An exposed β-strand edge offers backbone hydrogen bonds, an oily groove offers surface to bury, and a charged rim is already well served by water. A binder to this site on the lipopolysaccharide export protein LptA, from Xanthomonadaceae, faces all three kinds of chemistry at once. All structures and outcomes here come from comparing predicted complexes, and none is measured.

Target sequence: MRPNPVNLLPALLLLAAASGAAAKSTDRKQPMDIAADSSDMLLNDDGVSKICGNVRISQGTLAIDADCAEVTRVKGDLTQVTLTGAPARLRQVNDNGEPMDASAARIIYFTKAAQITLSGGVVIDQPRGSMRGESIRYDLNTGRLNGGGDGSRIQMRLSPKPEGGG

Starting minibinder, 63 residues: MVEVEIVIENGKRRIRYRFPAEEYEKVYEEFKKKYGLKEPSGLAALFANVAVILAYGISQALQ

Structure prediction before any mutation:
């Protein structure tokens, strides 16, 4: 099954005159679709649950493509979410309607630290700029992207976005 | 209502889930509070949504 994007016309979303805040909330108001090959599903084995096999997830503009997705719980608390792929890809339109993309061989979200680590051919593309490297960390609360601490280099390009533009 | 469909594609069993939005919004708000996320935007929102989708979706698939 290879849907041609021709059938996904964004035409007539004239409602897009709304502010970026409306765009931000729209995805979470859409149904969530998850598809995967189920041959490698692990039922809550000591707090680890895993799906593998052409994992595809969408909700509104949010899209995830991965080979495997894994969640880890300790005493019922979610501690870690891991995506792997060649590469694993994440994308979403932000609250201003602008695209955001991240891809890497491995993407790990540490819930307590509110931190994401990406490794293996990392590409991050967002409105403020892009970043590439082999190991990149992202703090969800500060918005900081850091990398190169493992001796690898990172590349960063800042987009000429207006500062202070609210 | 959660819809679950199991199909065979390319000799593999595929599971497809479709979850209504009203339960997701509640789960997402609880996630933000539990893990100390304020109002994430930009990439933070992308990653937070990914985490919640996976935690919620995989948990439901195992039921």

The binder pairs its second strand with the target's edge and lays its second helix in the groove. Each trial alters the baseline, the best design so far, and its replacements are carried forward only if they improve on it. Residues belong to the binder unless identified as the target's.

## Trial 1: Positions 47 and 51

Problem: If you try F47I and A51I, what would you anticipate for binding?

Solution: A predicted decline. On helix 2, F47 reaches target L90, A102, I116, L118 and Y138, whereas isoleucine keeps only target I116. I51 adds target V81 and I116, apparently too little to compensate for the missing ring.

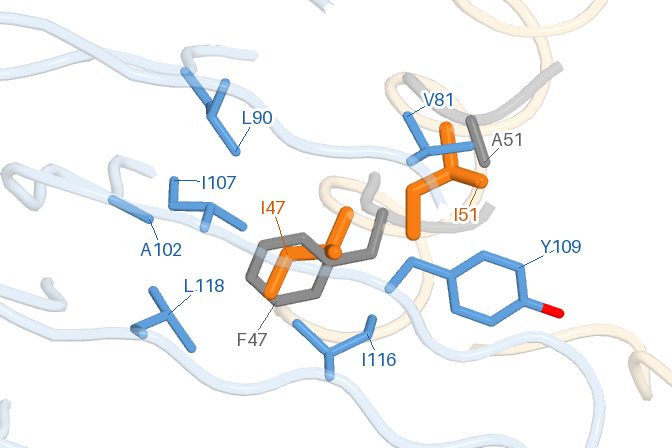
F47I and A51I near target V81, L90 and I116, with old side chains gray, new ones orange and target residues blue. The close-ups each come from a single predicted structure, whose polar contacts are dashed; the text follows the consensus of the predictions, so the two can differ.

## Trial 2: Strand, loop and helix

Problem: Say whether R14K, E39I, L43A and A48Q together raise predicted binding.

Solution: They don't; it is flat. K14 loses arginine's packing but keeps the salt bridge to target D37. A43 gives up target I124, Q126 and Y138, while I39 makes no lasting contact. The binder shifts, and new hydrogen bonds, including one from Q48 to the backbone of target K24, may offset the losses.

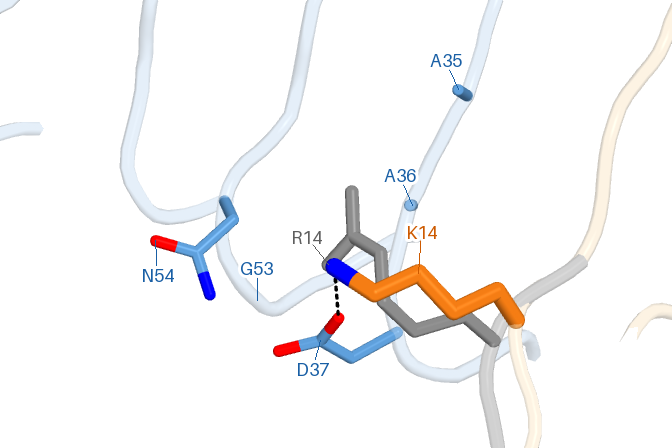
R14K beside target A35, D37 and N54.

## Trial 3: Two isoleucines

Problem: How do L43I and F47I affect the computed favourability of binding?

Solution: It goes down. I43 still meets target I124 and Q126. I47 reaches target L90, I107 and I116, but neither position now touches target Y138, which also loses its hydrogen bond from A44. A short, branched side chain probably cannot span the pocket as phenylalanine does.

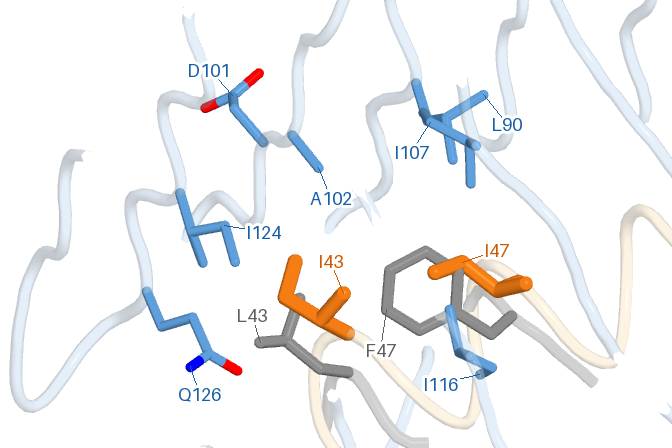
L43I and F47I among target L90, I116, I124 and Q126.

## Trial 4: Methionines and a histidine

Problem: With Y17M, F19H, L46M and I53M, would the binder be expected to hold on more firmly?

Solution: No, about as firmly as before. M17 and H19 preserve the strand's hydrogen bonds to target I34 and M32, which need only backbone atoms. H19 loses packing against target I34, while the flexible M46 and M53 add target L90 and I57 respectively, perhaps an even exchange.

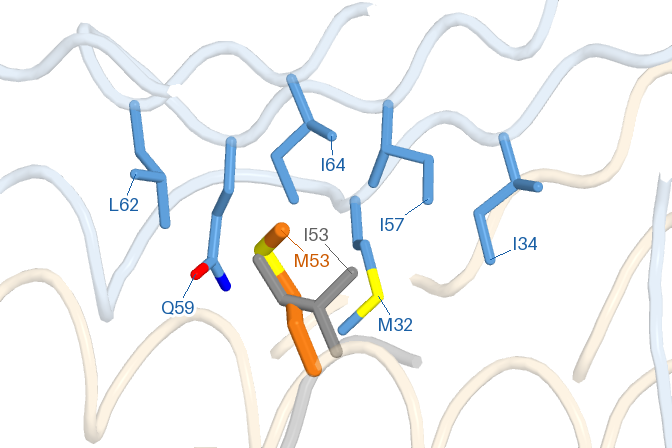
I53M beside target M32, I57, Q59 and L62.

## Trial 5: Helix 1 and the loop

Problem: True or false: A21S with G36Q strengthens modelled binding.

Solution: False; it is essentially unchanged. S21 keeps alanine's packing and adds a hydrogen bond to the backbone of target K29. In the loop, Q36 loses glycine's backbone hydrogen bond to target N141, so the two changes may cancel.

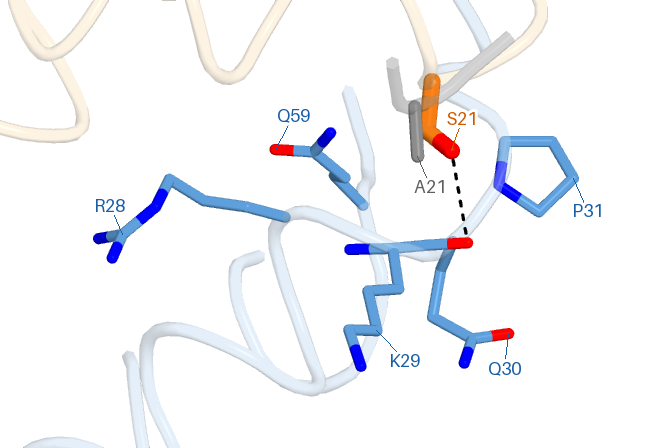
A21S near target K29, Q30 and P31.

## Trial 6: Positions 15 and 34

Problem: What would you anticipate from I15N and K34I?

Solution: Essentially no change in predicted binding. N15 stays paired with target A36, and the polar newcomer adds hydrogen bonds to target S38. On helix 1, uncharged I34 cannot keep lysine's salt bridge to target D77, so one polar interaction seems to be traded for another.

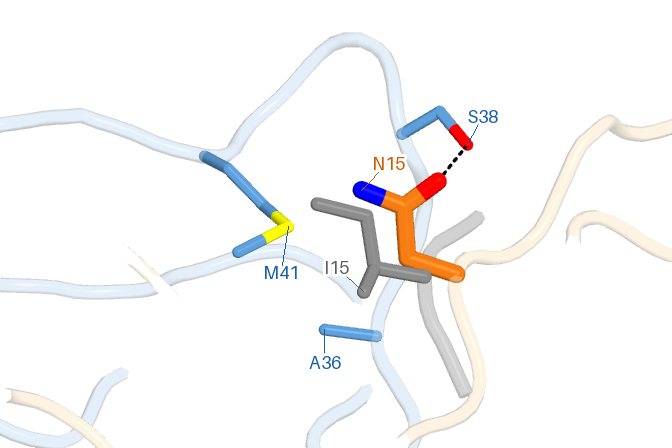
I15N beside target A36, S38 and M41.

## Trial 7: Both helices

Problem: Say whether Y28T, F47K, I53W and L54F raise predicted binding.

Solution: They don't; they lower it. T28 lets go of target R28, K47 abandons the hydrophobic pocket, and the binder moves. Burying lysine's charge there would probably be costly. F54 keeps leucine's partners, and W53 trades packing against target L62 for a hydrogen bond to target Q59.

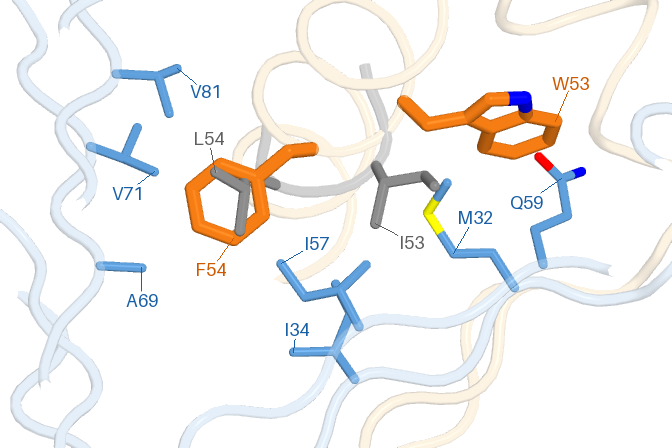
L54F and I53W among target M32, I57, Q59 and V81.

## Trial 8: From the loop along helix 2

Problem: How is the computed favourability of binding affected by E39D, A44F, N49L and A61T?

Solution: It drops. The binder repositions, with F44 in the pocket F47 occupies in the baseline. Hydrogen bonds from position 44 to target Y138 and from position 49 to target Q92 disappear, which may outweigh the new packing and D39's salt bridge to target R28. T61 has no stable partner.

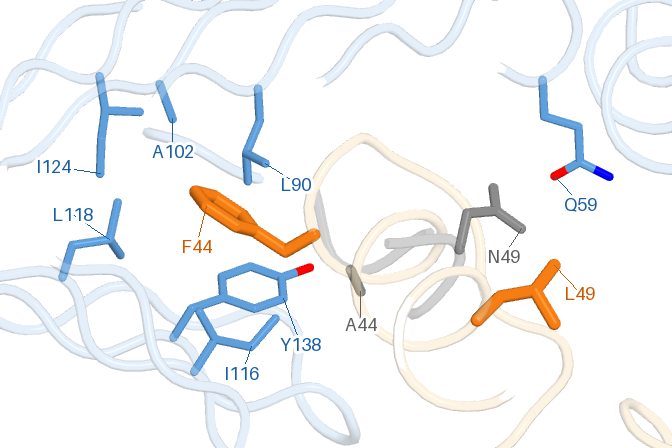
A44F and N49L near target Q59, L90, I116 and Y138.

## Trial 9: Positions 16, 40, 56 and 57

Problem: Would R16V, P40H, Y56R and G57Y give a firmer predicted hold?

Solution: No, a looser one. V16 only grazes target A35, R56 loses tyrosine's packing against target M32, and H40, like the proline before it, stays clear of the target. Y57 gains target I34 and M41, but Y24 also leaves target M32. Uncovering that nonpolar side chain may be part of the cost.

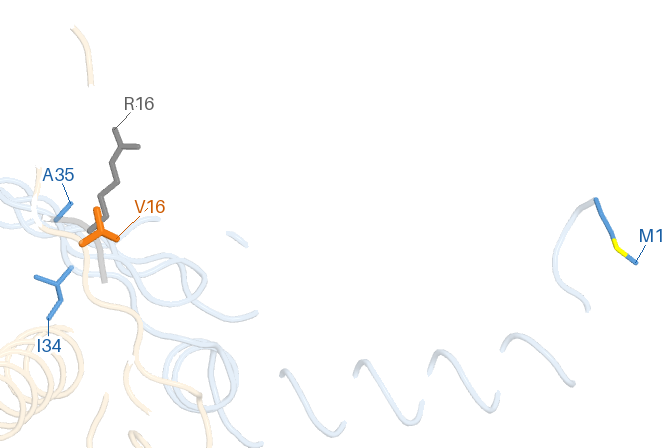
R16V beside target I34 and A35.

## Trial 10: Positions 12, 19, 27 and 46

Problem: True or false: K12R, F19I, V27A and L46F strengthen modelled binding.

Solution: True, it improves, and all four enter the baseline. R12 forms a salt bridge with target D37, where lysine only packed. F46 keeps target R91, Q92 and M100 and extends its broad ring to target L90 and D101. I19 loses target I34 but stays paired with target M32, and A27 lies off the interface. The salt bridge and wider packing are plausible causes, though neither is isolated.

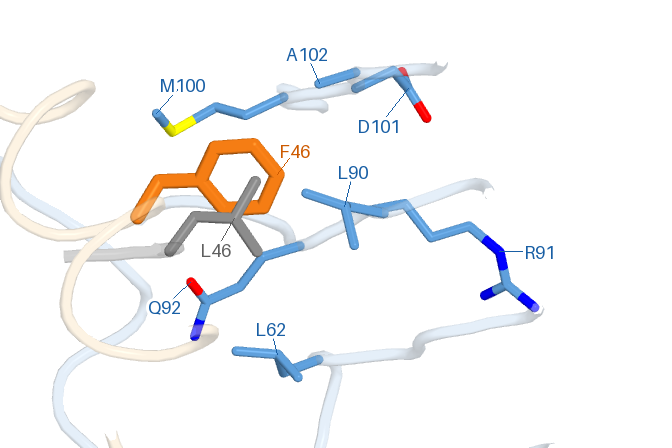
L46F against target L90, R91, Q92, M100 and D101.

## Trial 11: Positions 16, 39, 59 and 62

Problem: If you try R16P, E39D, S59T and L62R, what outcome would you expect?

Solution: A large decline in predicted binding. P16 and D39 lose what were only glancing contacts, T59 lacks serine's hydrogen bond to target R73, and R62 keeps target M41 but not S49. The binder shifts, and R14 separates from target A35, A36 and D37. Proline, with its constrained backbone and no amide hydrogen, may distort the pairing strand.

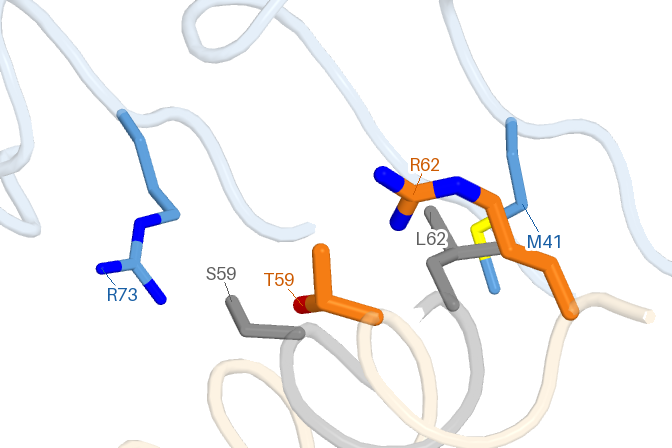
L62R and S59T near target M41 and R73, with the old binder laid onto the new pose.

## Trial 12: Positions 19, 40, 46 and 47

Problem: Say whether I19F, P40A, F46M and F47W raise computed affinity.

Solution: They don't; it falls. F19 regains target I34, and W47 keeps all of phenylalanine's partners. However, M46 retains only target Q92, and A40 loses target N141 and T142. The thinner packing could explain the decline, although tryptophan may also fit less comfortably than its contacts suggest.

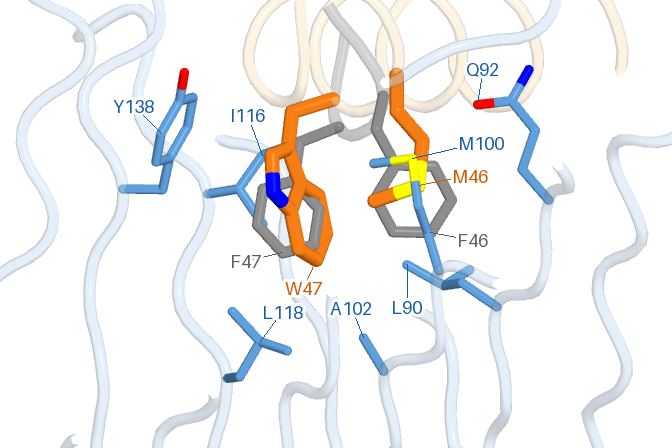
F47W and F46M among target L90, Q92, I116 and Y138.

## Trial 13: Positions 31, 40, 47 and 58

Problem: What do F31Y, P40Y, F47M and I58N do to the predicted favourability of binding?

Solution: It goes down. M47 reaches only target I107 and I116, Y31 loses target Y109, and polar N58 leaves target A69 and V71 for target M41. Y40 exchanges proline's partners for target L140. Together they probably bury less of the oily groove.

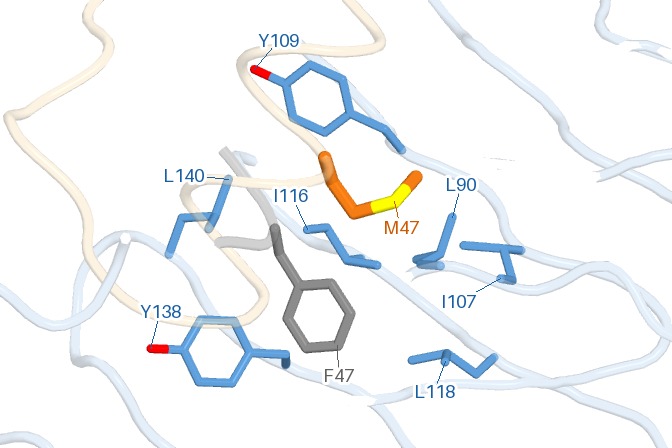
F47M near target L90, I107, I116 and Y138.

## Trial 14: Aspartate and tryptophan

Problem: Given I19D and F47W, would the modelled binder hold on more firmly?

Solution: No, far less firmly. The local contacts explain little: D19 still pairs with target M32, and W47 loses only target L140. A carboxylate beside a nonpolar methionine may be costly, aspartate suits strands poorly, and the larger ring may strain the pocket.

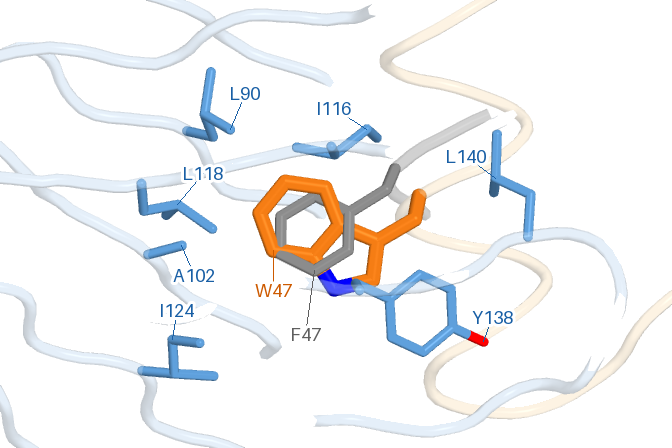
F47W among target L90, I116, Y138 and L140.

## Trial 15: Strand 2 and helix 1

Problem: True or false: R12M, R13V, Y28F and F31M strengthen predicted binding.

Solution: False; it gets weaker. Neutral M12 forfeits the salt bridge to target D37. M31 merely brushes target Y109, whereas phenylalanine rests against target L78 and Y109. V13 and F28 keep their predecessors' contacts, making the lost charge at 12 and ring at 31 the likelier causes.

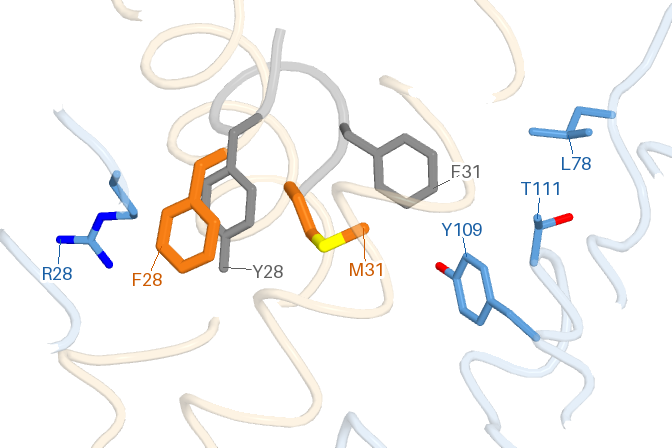
F31M and Y28F near target R28, L78 and Y109.

## Trial 16: Positions 19, 37, 44 and 53

Problem: What outcome would you anticipate from I19T, L37I, A44S and I53M?

Solution: A decline in modelled binding. T19 preserves strand pairing, and M53 adds target I57, S58 and I64. Yet I37 leaves target L140, and S44, though hydrogen-bonded to target Y138, loses alanine's packing against target Y138 and L140. That patch may prefer a nonpolar cover.

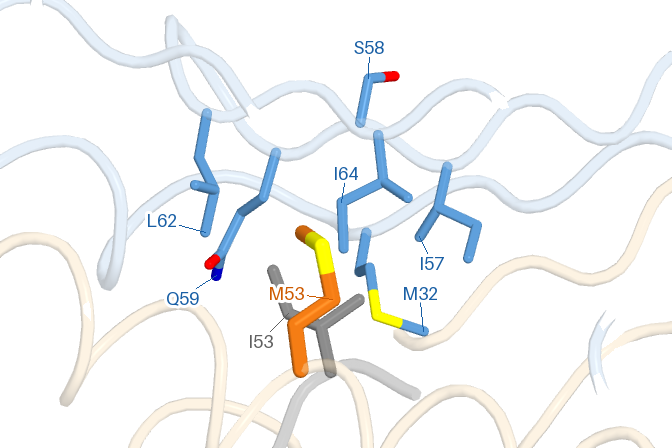
I53M among target M32, I57, S58 and I64.

## Trial 17: Neighbours on helix 2

Problem: Say whether G57D with I58L raises predicted binding.

Solution: It doesn't; binding is flat. D57 makes a salt bridge to target R73 where glycine hardly meets the target, while L58 leaves target A69 and V71 for target M41. The new charge pair may just balance the lost packing.

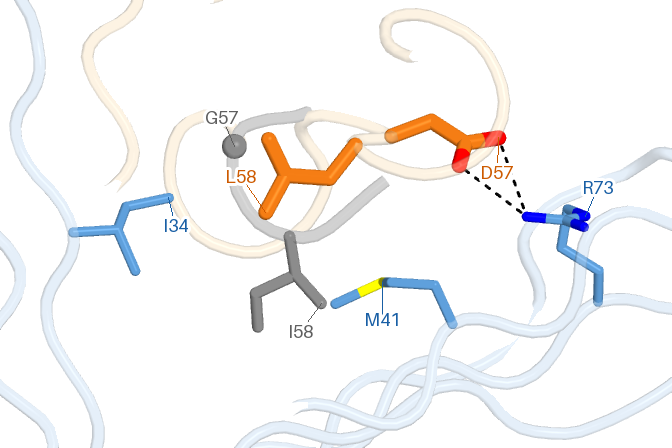
I58L and G57D near target I34, M41 and R73, with the old binder laid onto the new pose.

## Trial 18: Positions 35 and 48

Problem: How do Y35H and A48L affect the computed favourability of binding?

Solution: It goes up, and both join the baseline. Their own contacts do not explain why: H35 gives up target T111 and only skims target Y109, A114 and N141, while L48, like alanine, just brushes target L140. The benefit may be indirect, since Y17 now meets target I51, F31 target L140, and L43 target Q126.

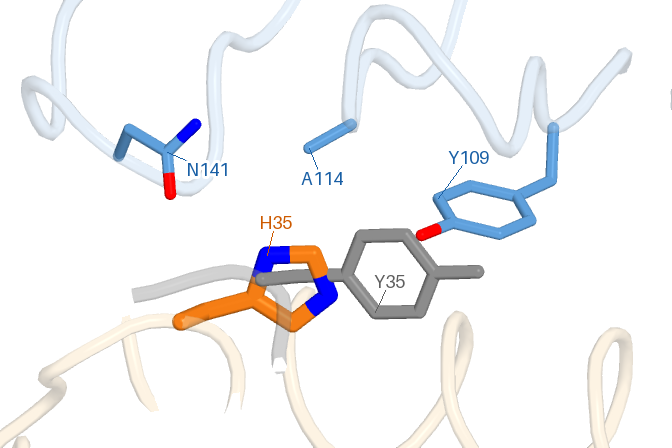
Y35H near target Y109, A114 and N141, with the old binder laid onto the new pose.

## Trial 19: Positions 18 and 53

Problem: With R18I and I53V, would the binder be predicted to grip more firmly?

Solution: No, less firmly. I18 loses arginine's salt bridge to target D33 and most of its contact with target P31. V53 keeps isoleucine's partners and adds target I57, so the missing charge pair is the more evident explanation.

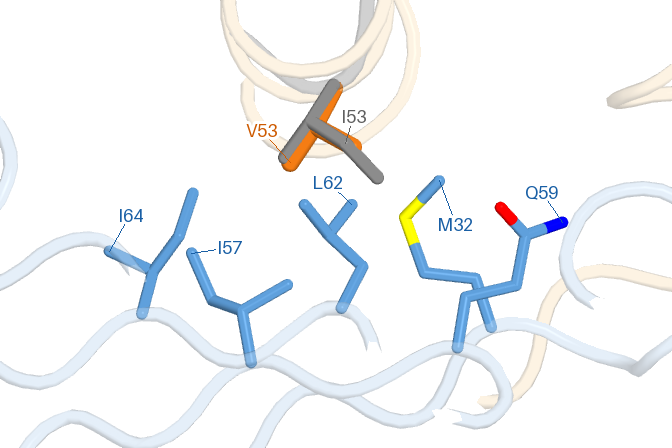
I53V among target M32, I57, L62 and I64.

## What the target wants

The best design is that of trial 18, carrying K12R, F19I, V27A, Y35H, L46F and A48L. It is predicted to bind far better than the start, with a confidently modelled interface.

Final sequence: MVEVEIVIENGRRRIRYRIPAEEYEKAYEEFKKKHGLKEPSGLAAFFLNVAVILAYGISQALQ

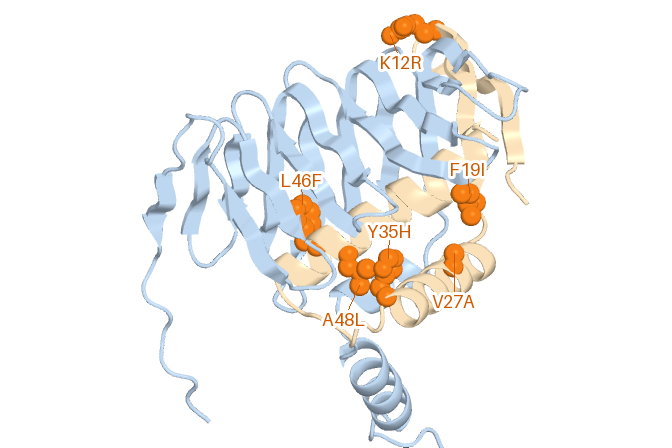
The final complex, with the target pale blue, the binder pale orange and side chains that differ from the start as orange spheres.

Because replacements come in groups, preferences at single positions are inferences. Along the target's edge, the predictions favour a regular strand whose positions 15, 17 and 19 pair with target A36, I34 and M32. These positions tolerate some variety, but the steepest declines accompany proline at 16 and aspartate at 19. Positive side chains suit the nearby acids, with arginines at 12 and 14 meeting target D37 and arginine at 18 meeting target D33.

In the groove, the predictions favour phenylalanine at 46, across target L90 to Q92 and M100 to A102, and at 47, against target I116 and Y138. Every trial replacing F47 fares worse, even with tryptophan. Nonpolar V50, I53, L54 and I58 complete that helix face, N49 supplies a hydrogen bond to target Q92, and F31 covers target Y109 from the other helix.

The predictions argue against disturbing the strand, removing its positive charges, giving up the phenylalanines or placing a charge in the hydrophobic pocket. Extra polar contacts at the rim bring no evident predicted gain when other contacts are lost in exchange.